User: The target is acetyl-CoA carboxylase biotin carboxyl carrier protein from Micromonospora.

Target sequence: MVEVEWPEGTPGVAATVPAVPLVEADAGLHYVCAPMVATLYLAPSPGADPFVSEGDHVVPGQQVAILEAMKMMIPVEADRAGEVVKVLVPNATPVEYGERLIALAVSEG

Starting nanobody, numbered sequentially: EVQLVESGGGLVQTGDSLRLSCAASGSTAGAFFMAWFRQAPGKQRELVARVFRTGGLEYADFAKVRFTISRDTAKQTVYLQMSSLRPEDTAVYYCAVVDEYASYWGQGTQVTVSS

Expert: Every structure and every effect on binding here comes from computation, not experiment.

User: The first step is F52L, T54I and V98I. In the binder's CDR2, F52 rests on target E83, V85 and A105, and T54 on E54. In CDR3, V98 meets target L29. Do the swaps leave affinity intact?

Expert: No, predicted affinity drops, so the starting design remains the parent for the next step. The variant has no reliable placement on the target. All three new side chains are hydrophobic, so shape may matter more than greasiness.

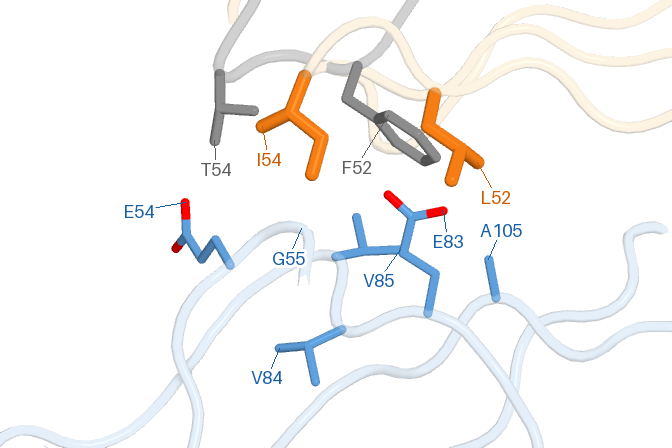
F52L and T54I near target E54, E83, V85 and A105, with old side chains gray, new ones orange and target residues blue. The close-ups each come from a single predicted structure, whose polar contacts are dashed; the discussion ignores those that don't recur across predictions.

User: Next are F33W, R50Y and E100M. F33 in CDR1 and R50 in CDR2 touch target A105, and R50 hydrogen-bonds to the V106 backbone. E100 in CDR3 contacts target Y31 and L88 and forms a salt bridge with K86. Gain or loss?

Expert: A predicted loss, and the parent stays. No trustworthy binding geometry emerges. Removing two charged groups with polar partners could be responsible, as could the larger ring at 33.

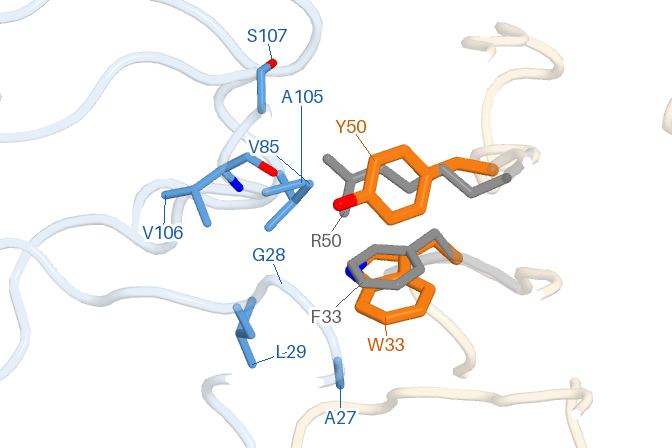
R50Y and F33W overlaid on the parent's pose, near target L29, A105 and V106.

User: F52 covers target E83, V85 and A105, E58 in CDR2 hydrogen-bonds to S107, and S103 in CDR3 grazes A27. Suppose F52T, E58H and S103E were present. Would the binder be poorer?

Expert: No, it is predicted to be far better, and becomes the parent. T52 hydrogen-bonds to target E83 while still touching V85, and H58 lies against S107. E103 bonds to the A27 backbone and presses on A27 and D26, despite sharing D26's charge. The binder shifts, bringing F33 onto target A27, G28 and L29, though R53 loses a backbone bond to V85. Threonine's hydroxyl plausibly suits the acidic E83, but the swaps share the credit.

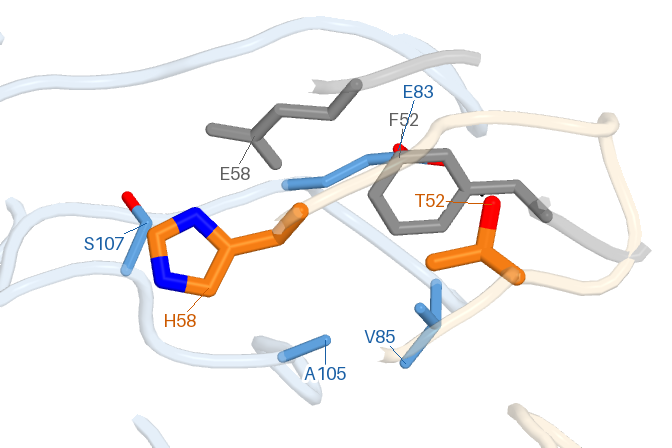
F52T and E58H beside target E83, V85, A105 and S107.

User: F33 now spans target A27, G28, L29 and A105, while R50 holds A105 and the V106 backbone. Rate F33E with R50Y: helps, hurts or neutral?

Expert: It hurts badly in the prediction, and is dropped. The model cannot settle on a complex. A carboxylate is probably a poor match for that nonpolar patch, and tyrosine may not reproduce arginine's bond.

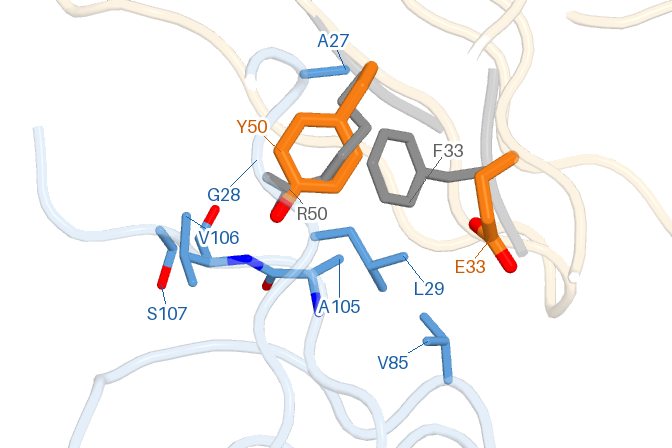
F33E and R50Y overlaid on the parent's pose, near target A27, L29, A105 and V106.

User: In CDR2, R50 bonds to target V106, R53 forms a salt bridge with E54, and T54 touches E54 and G55 and bonds to E83. What do R50Y, R53Y and T54H do to the strength of the complex?

Expert: They are predicted to weaken it greatly, so the parent stands. The docking is uncertain. Three rings replace three polar anchors at once, which may be more than this loop can accommodate.

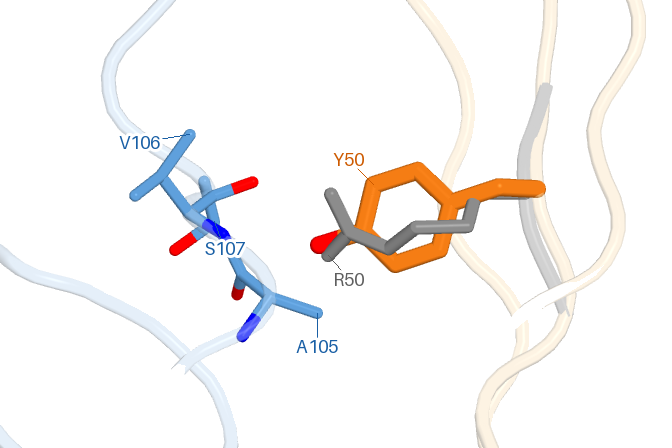
R50Y overlaid on the parent's pose, near target A105, V106 and S107.

User: F33 lies across target A27 to L29 and A105, and T52 bonds to E83 and touches V85. Is affinity intact after F33P and T52S?

Expert: No, computed affinity falls sharply, with no dependable pose, and neither is kept. Proline removes the aromatic surface and constrains the backbone, while serine keeps a hydroxyl but lacks threonine's methyl. Either could loosen the fit.

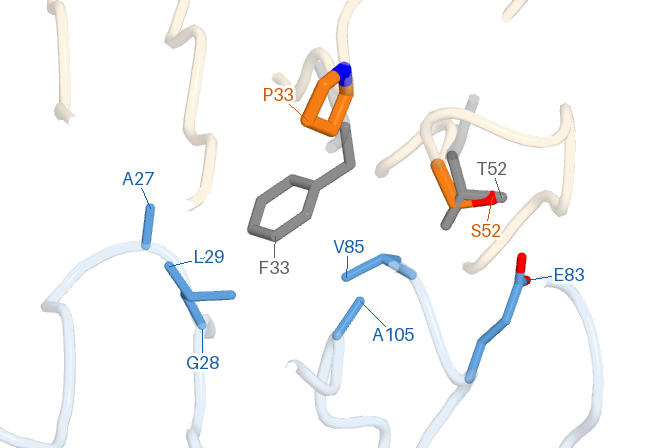
F33P and T52S overlaid on the parent's pose, near target L29, E83, V85 and A105.

User: In CDR1, the binder's A29 has no lasting contact, and F32 sits on target L29, V85, K86 and A103. Are A29E and F32W a gain or a loss?

Expert: A predicted gain, and both enter the parent. W32 keeps those partners and adds target Y31 and L88, while the binder's E29 still has no steady partner. R50 picks up a bond to target S107, though F33 leaves G28 and R53 packs less against E54. The broader ring covering more of a largely hydrophobic patch is the likely explanation, although it isn't tested alone.

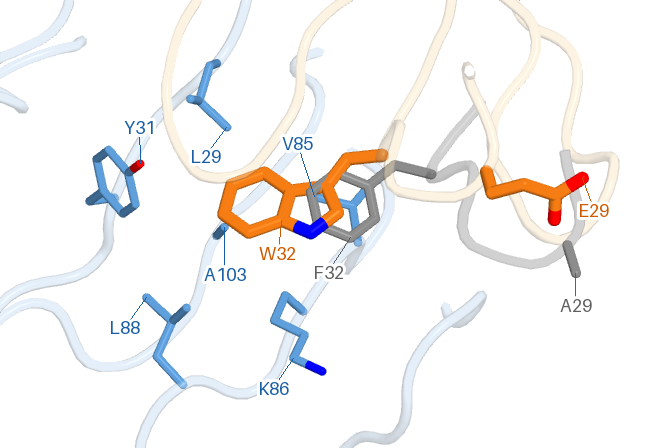
F32W and A29E, with target L29, Y31, V85, K86, L88 and A103.

User: F33 touches target A27, L29 and A105. R53 pairs with E54 and bonds to the V85 backbone, close to the positive K86. With F33I and R53H, would the binder be poorer?

Expert: Yes, much poorer by prediction, so the parent is unchanged. I33 keeps target L29 and A105 but misses A27, as does the framework's W105. H53 retains the V85 bond and packs there, but loses E54. Reduced coverage of both A27 and E54 may explain the fall.

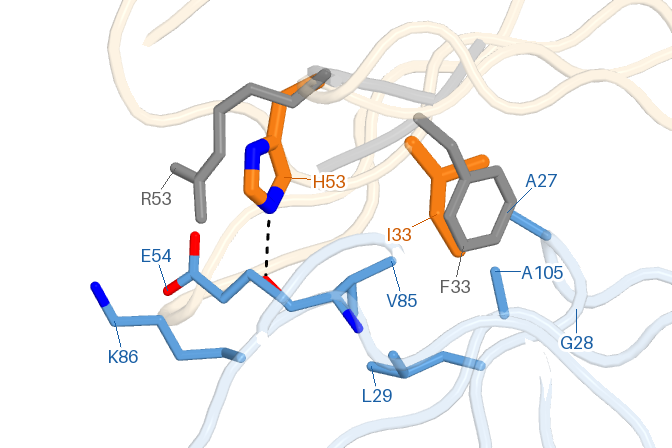
F33I and R53H near target A27, L29, E54, V85 and A105.

User: In CDR3, Y101 has no stable contact, while E103 touches target D26 and A27 and bonds to the A27 backbone. Do Y101L and E103S help, hurt or neither?

Expert: They hurt predicted binding and are set aside. L101 finds no steady partner either, and S103 only brushes target A27. This suggests that glutamate's reach and hydrogen bond outweigh its repulsion from D26, though an indirect effect of Y101L remains possible.

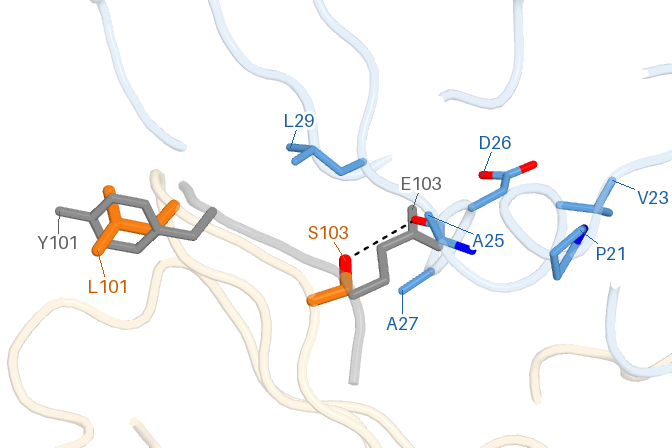
E103S and Y101L, with target A25, D26, A27 and L29.

User: W32 covers the target patch from L29 and Y31 to L88, G56 in CDR2 skims E83, and V98 touches L29. How do W32F, G56S and V98F affect the complex?

Expert: They weaken the modelled complex greatly, and none is retained. F32 loses target L88, S56 bonds to E83, and F98 meets V23 and A27 instead of L29. The binder moves, gaining some contacts but losing the bonds from R50 to target S107 and from E103 to A27. The bulk at 98 may push it out of its better position.

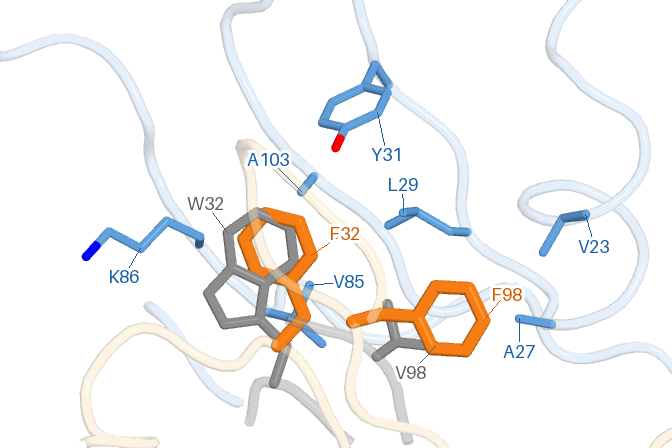
W32F and V98F near target V23, A27, L29, Y31 and V85.

User: R53 engages target E54 and the V85 backbone, and A96 in CDR3 hardly reaches A27. Does affinity survive R53M and A96L?

Expert: No, expected affinity drops steeply, and the parent holds. L96 does pack against target A27, but M53 has no consistent contact. V98 also loses target L29, and R50 its bond to S107. Methionine lacks a side-chain hydrogen-bond donor, which may cost the anchor at V85, and the larger leucine could disturb its neighbours.

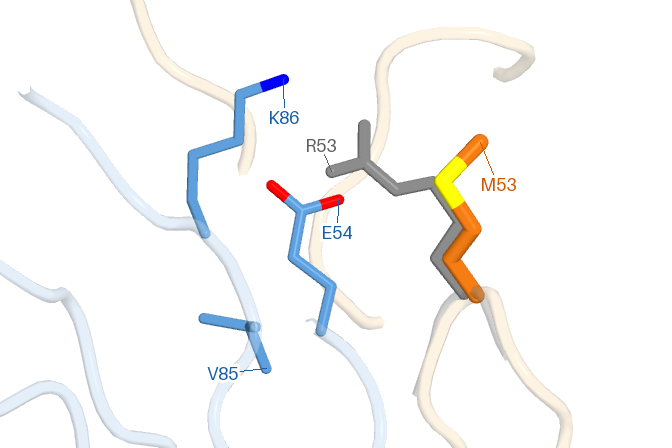
R53M beside target E54, V85 and K86.

User: R53 has its salt bridge to target E54 and its bond to V85, near K86. H58 touches S107 and bonds to the E108 backbone. Are R53W and H58F a gain or a loss?

Expert: A gain in the prediction, and this is the new parent. W53 lies against target E54 and keeps the V85 backbone bond. F58 stays on S107 without the E108 bond. Tryptophan offers a donor and a broad face with no positive charge beside K86, which may repay the lost salt bridge. F58's share cannot be separated.

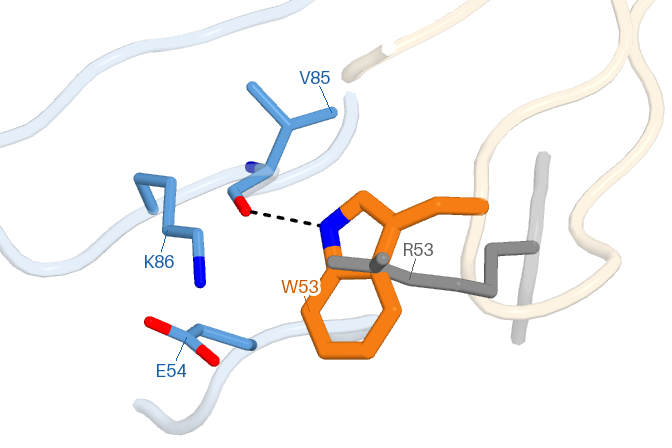
R53W beside target E54, V85 and K86.

User: F33 rests on target A27, L29 and A105, and E100 now only grazes Y31. Suppose F33N and E100S were present. A poorer binder?

Expert: Yes, a far poorer one is predicted, with no convincing placement, so both are discarded. Since E100 makes so little contact, the likelier cause is a small polar amide facing nonpolar side chains at 33.

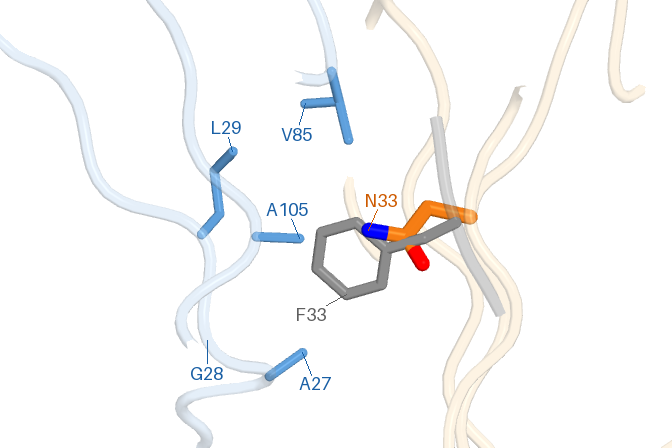
F33N overlaid on the parent's pose, near target A27, L29 and A105.

User: T52 bonds to target E83 and touches V85, and F58 leans on S107. How do T52Y and F58D rate?

Expert: They hurt computed binding severely, and the parent stays. Y52 covers target E83, V85 and A105 but loses the E83 bond, while D58 bonds to S107. W53 gains target K86, but F33 loses L29, T54 loses G55, and R50's S107 bond goes. A large ring at 52 may hold its neighbours away from the surface.

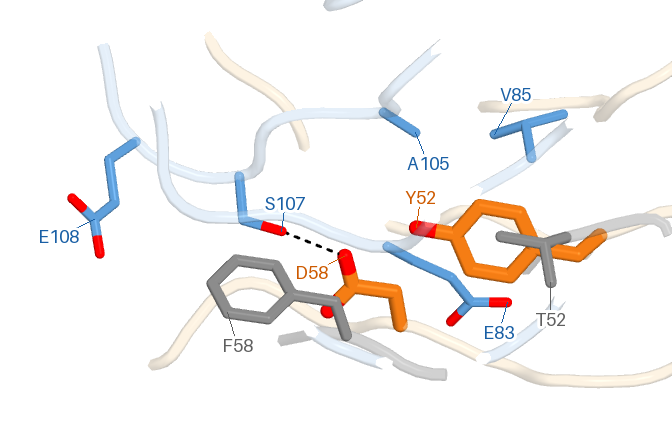
T52Y and F58D near target E83, V85, A105 and S107.

User: F33 meets target A27, L29 and A105, and R50 touches A105 and bonds to V106 and S107. What do F33M and R50Y do to binding strength?

Expert: They cut it sharply in the prediction and are not adopted. The bound arrangement is unclear. Methionine preserves hydrophobic character, so suspicion falls on the missing flat ring or arginine's bonds. R50Y has always come with other swaps, so its own cost is unknown.

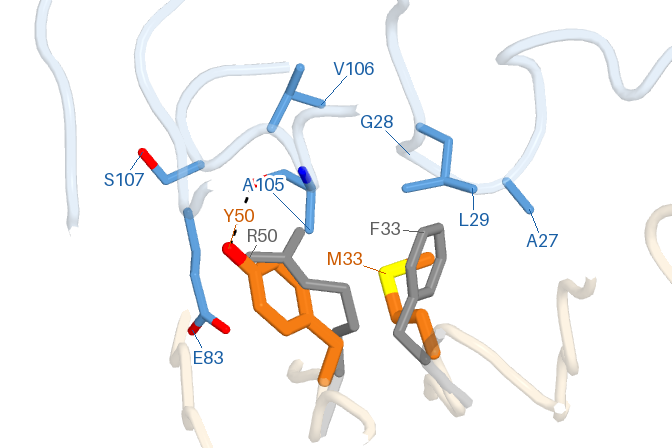
F33M and R50Y near target A27, L29, A105, V106 and S107.

User: F33 and E103 both contact target A27, E103 through a hydrogen bond to its backbone. Do F33P and E103P leave affinity intact?

Expert: No, predicted affinity plunges, and the parent is retained. No credible pose appears. Prolines can supply neither the aromatic face nor glutamate's polar reach, and they may distort both loops.

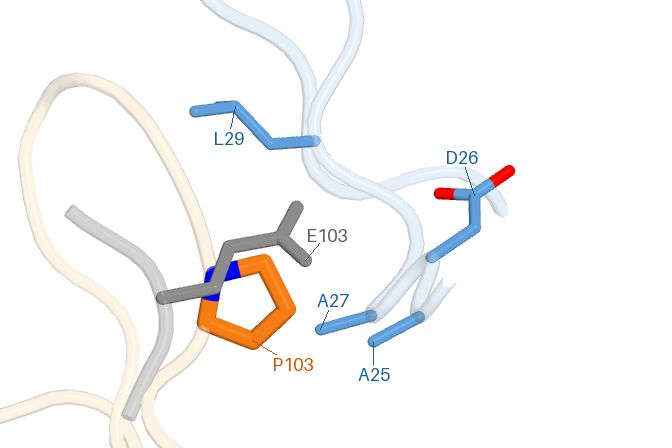
E103P overlaid on the parent's pose, near target A25, D26 and A27.

User: F33 sits against target A27, L29 and A105, and F58 against S107. Gain or loss for F33Y and F58V?

Expert: A large predicted loss, so neither carries forward. The model places the binder without confidence. Tyrosine's hydroxyl may not fit the nonpolar patch, or valine may be too short for S107, but there are no reliable contacts to decide.

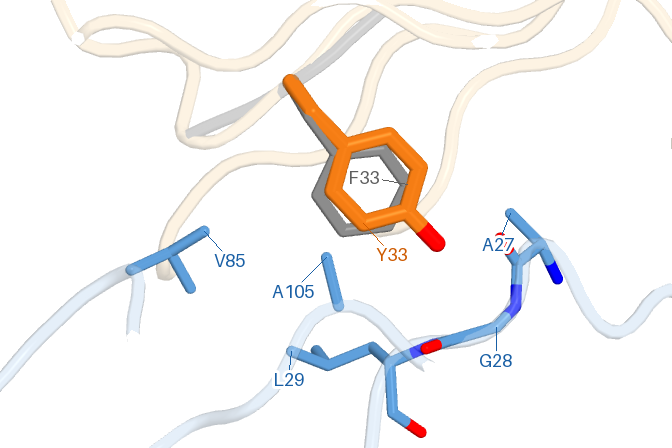
F33Y overlaid on the parent's pose, near target A27, L29 and A105.

User: T52 bonds to target E83, while W53 lies on E54 and bonds to the V85 backbone. Would T52H and W53V make a poorer binder?

Expert: Yes, far poorer according to the prediction, and the parent stands. H52 takes over the bond to target V85 but abandons E83, and V53 has no lasting contact. F33 gains target V85 and R50 pairs with E83, yet W32 loses V85, F33 loses L29 and T54 loses G55. The rearrangement apparently cannot replace the original fit.

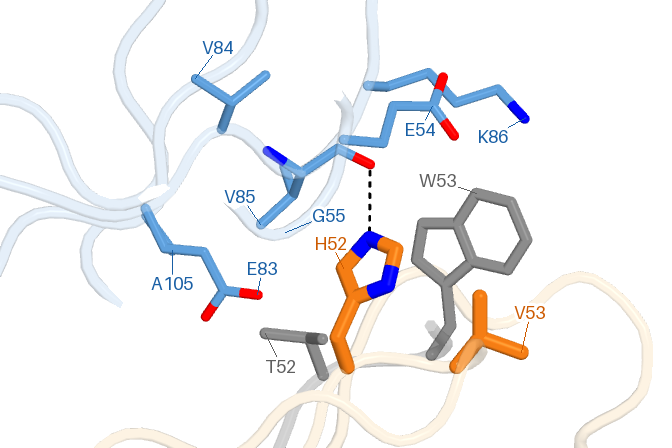
T52H and W53V near target E54, E83, V85 and K86.

User: Which design is best overall, and what does this target want?

Expert: The current parent, carrying A29E, F32W, F52T, R53W, E58F and S103E. It has a confidently modelled interface and is predicted to bind far better than the start.

Final sequence: EVQLVESGGGLVQTGDSLRLSCAASGSTEGAWFMAWFRQAPGKQRELVARVTWTGGLFYADFAKVRFTISRDTAKQTVYLQMSSLRPEDTAVYYCAVVDEYAEYWGQGTQVTVSS

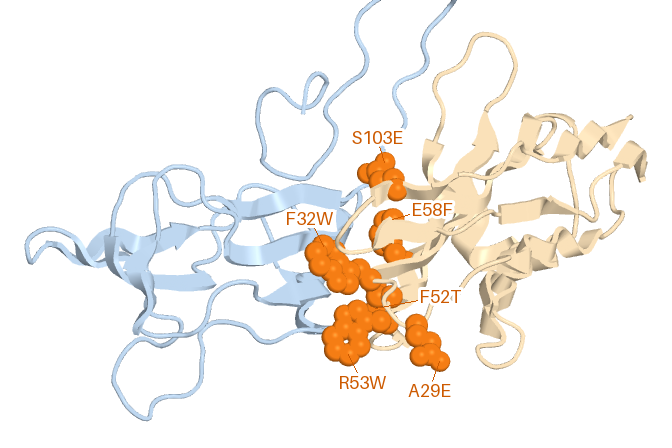
The final complex, with the target pale blue, the binder pale orange and side chains that differ from the start as orange spheres.

The predictions favor aromatic cover of the target's hydrophobic surface: W32 over L29, Y31, V85 and L88, and F33 over A27, L29 and A105. A compact V98 adds contact with target L29, and the framework's F37 and W105 rest on A27.

Around that core, they favor well-placed hydrogen bonds: R50 to target V106 and S107, threonines at 52 and 54 to E83, and E103 to the A27 backbone. Position 53 seems to want a large donor reaching both target E54 and the V85 backbone, and 58 a ring against S107.

They disfavor replacing F33 or R50, bulk at 52 or 98, and side chains at 53 that cannot donate a hydrogen bond. Every step combines swaps, so these preferences are inferences from groups of changes.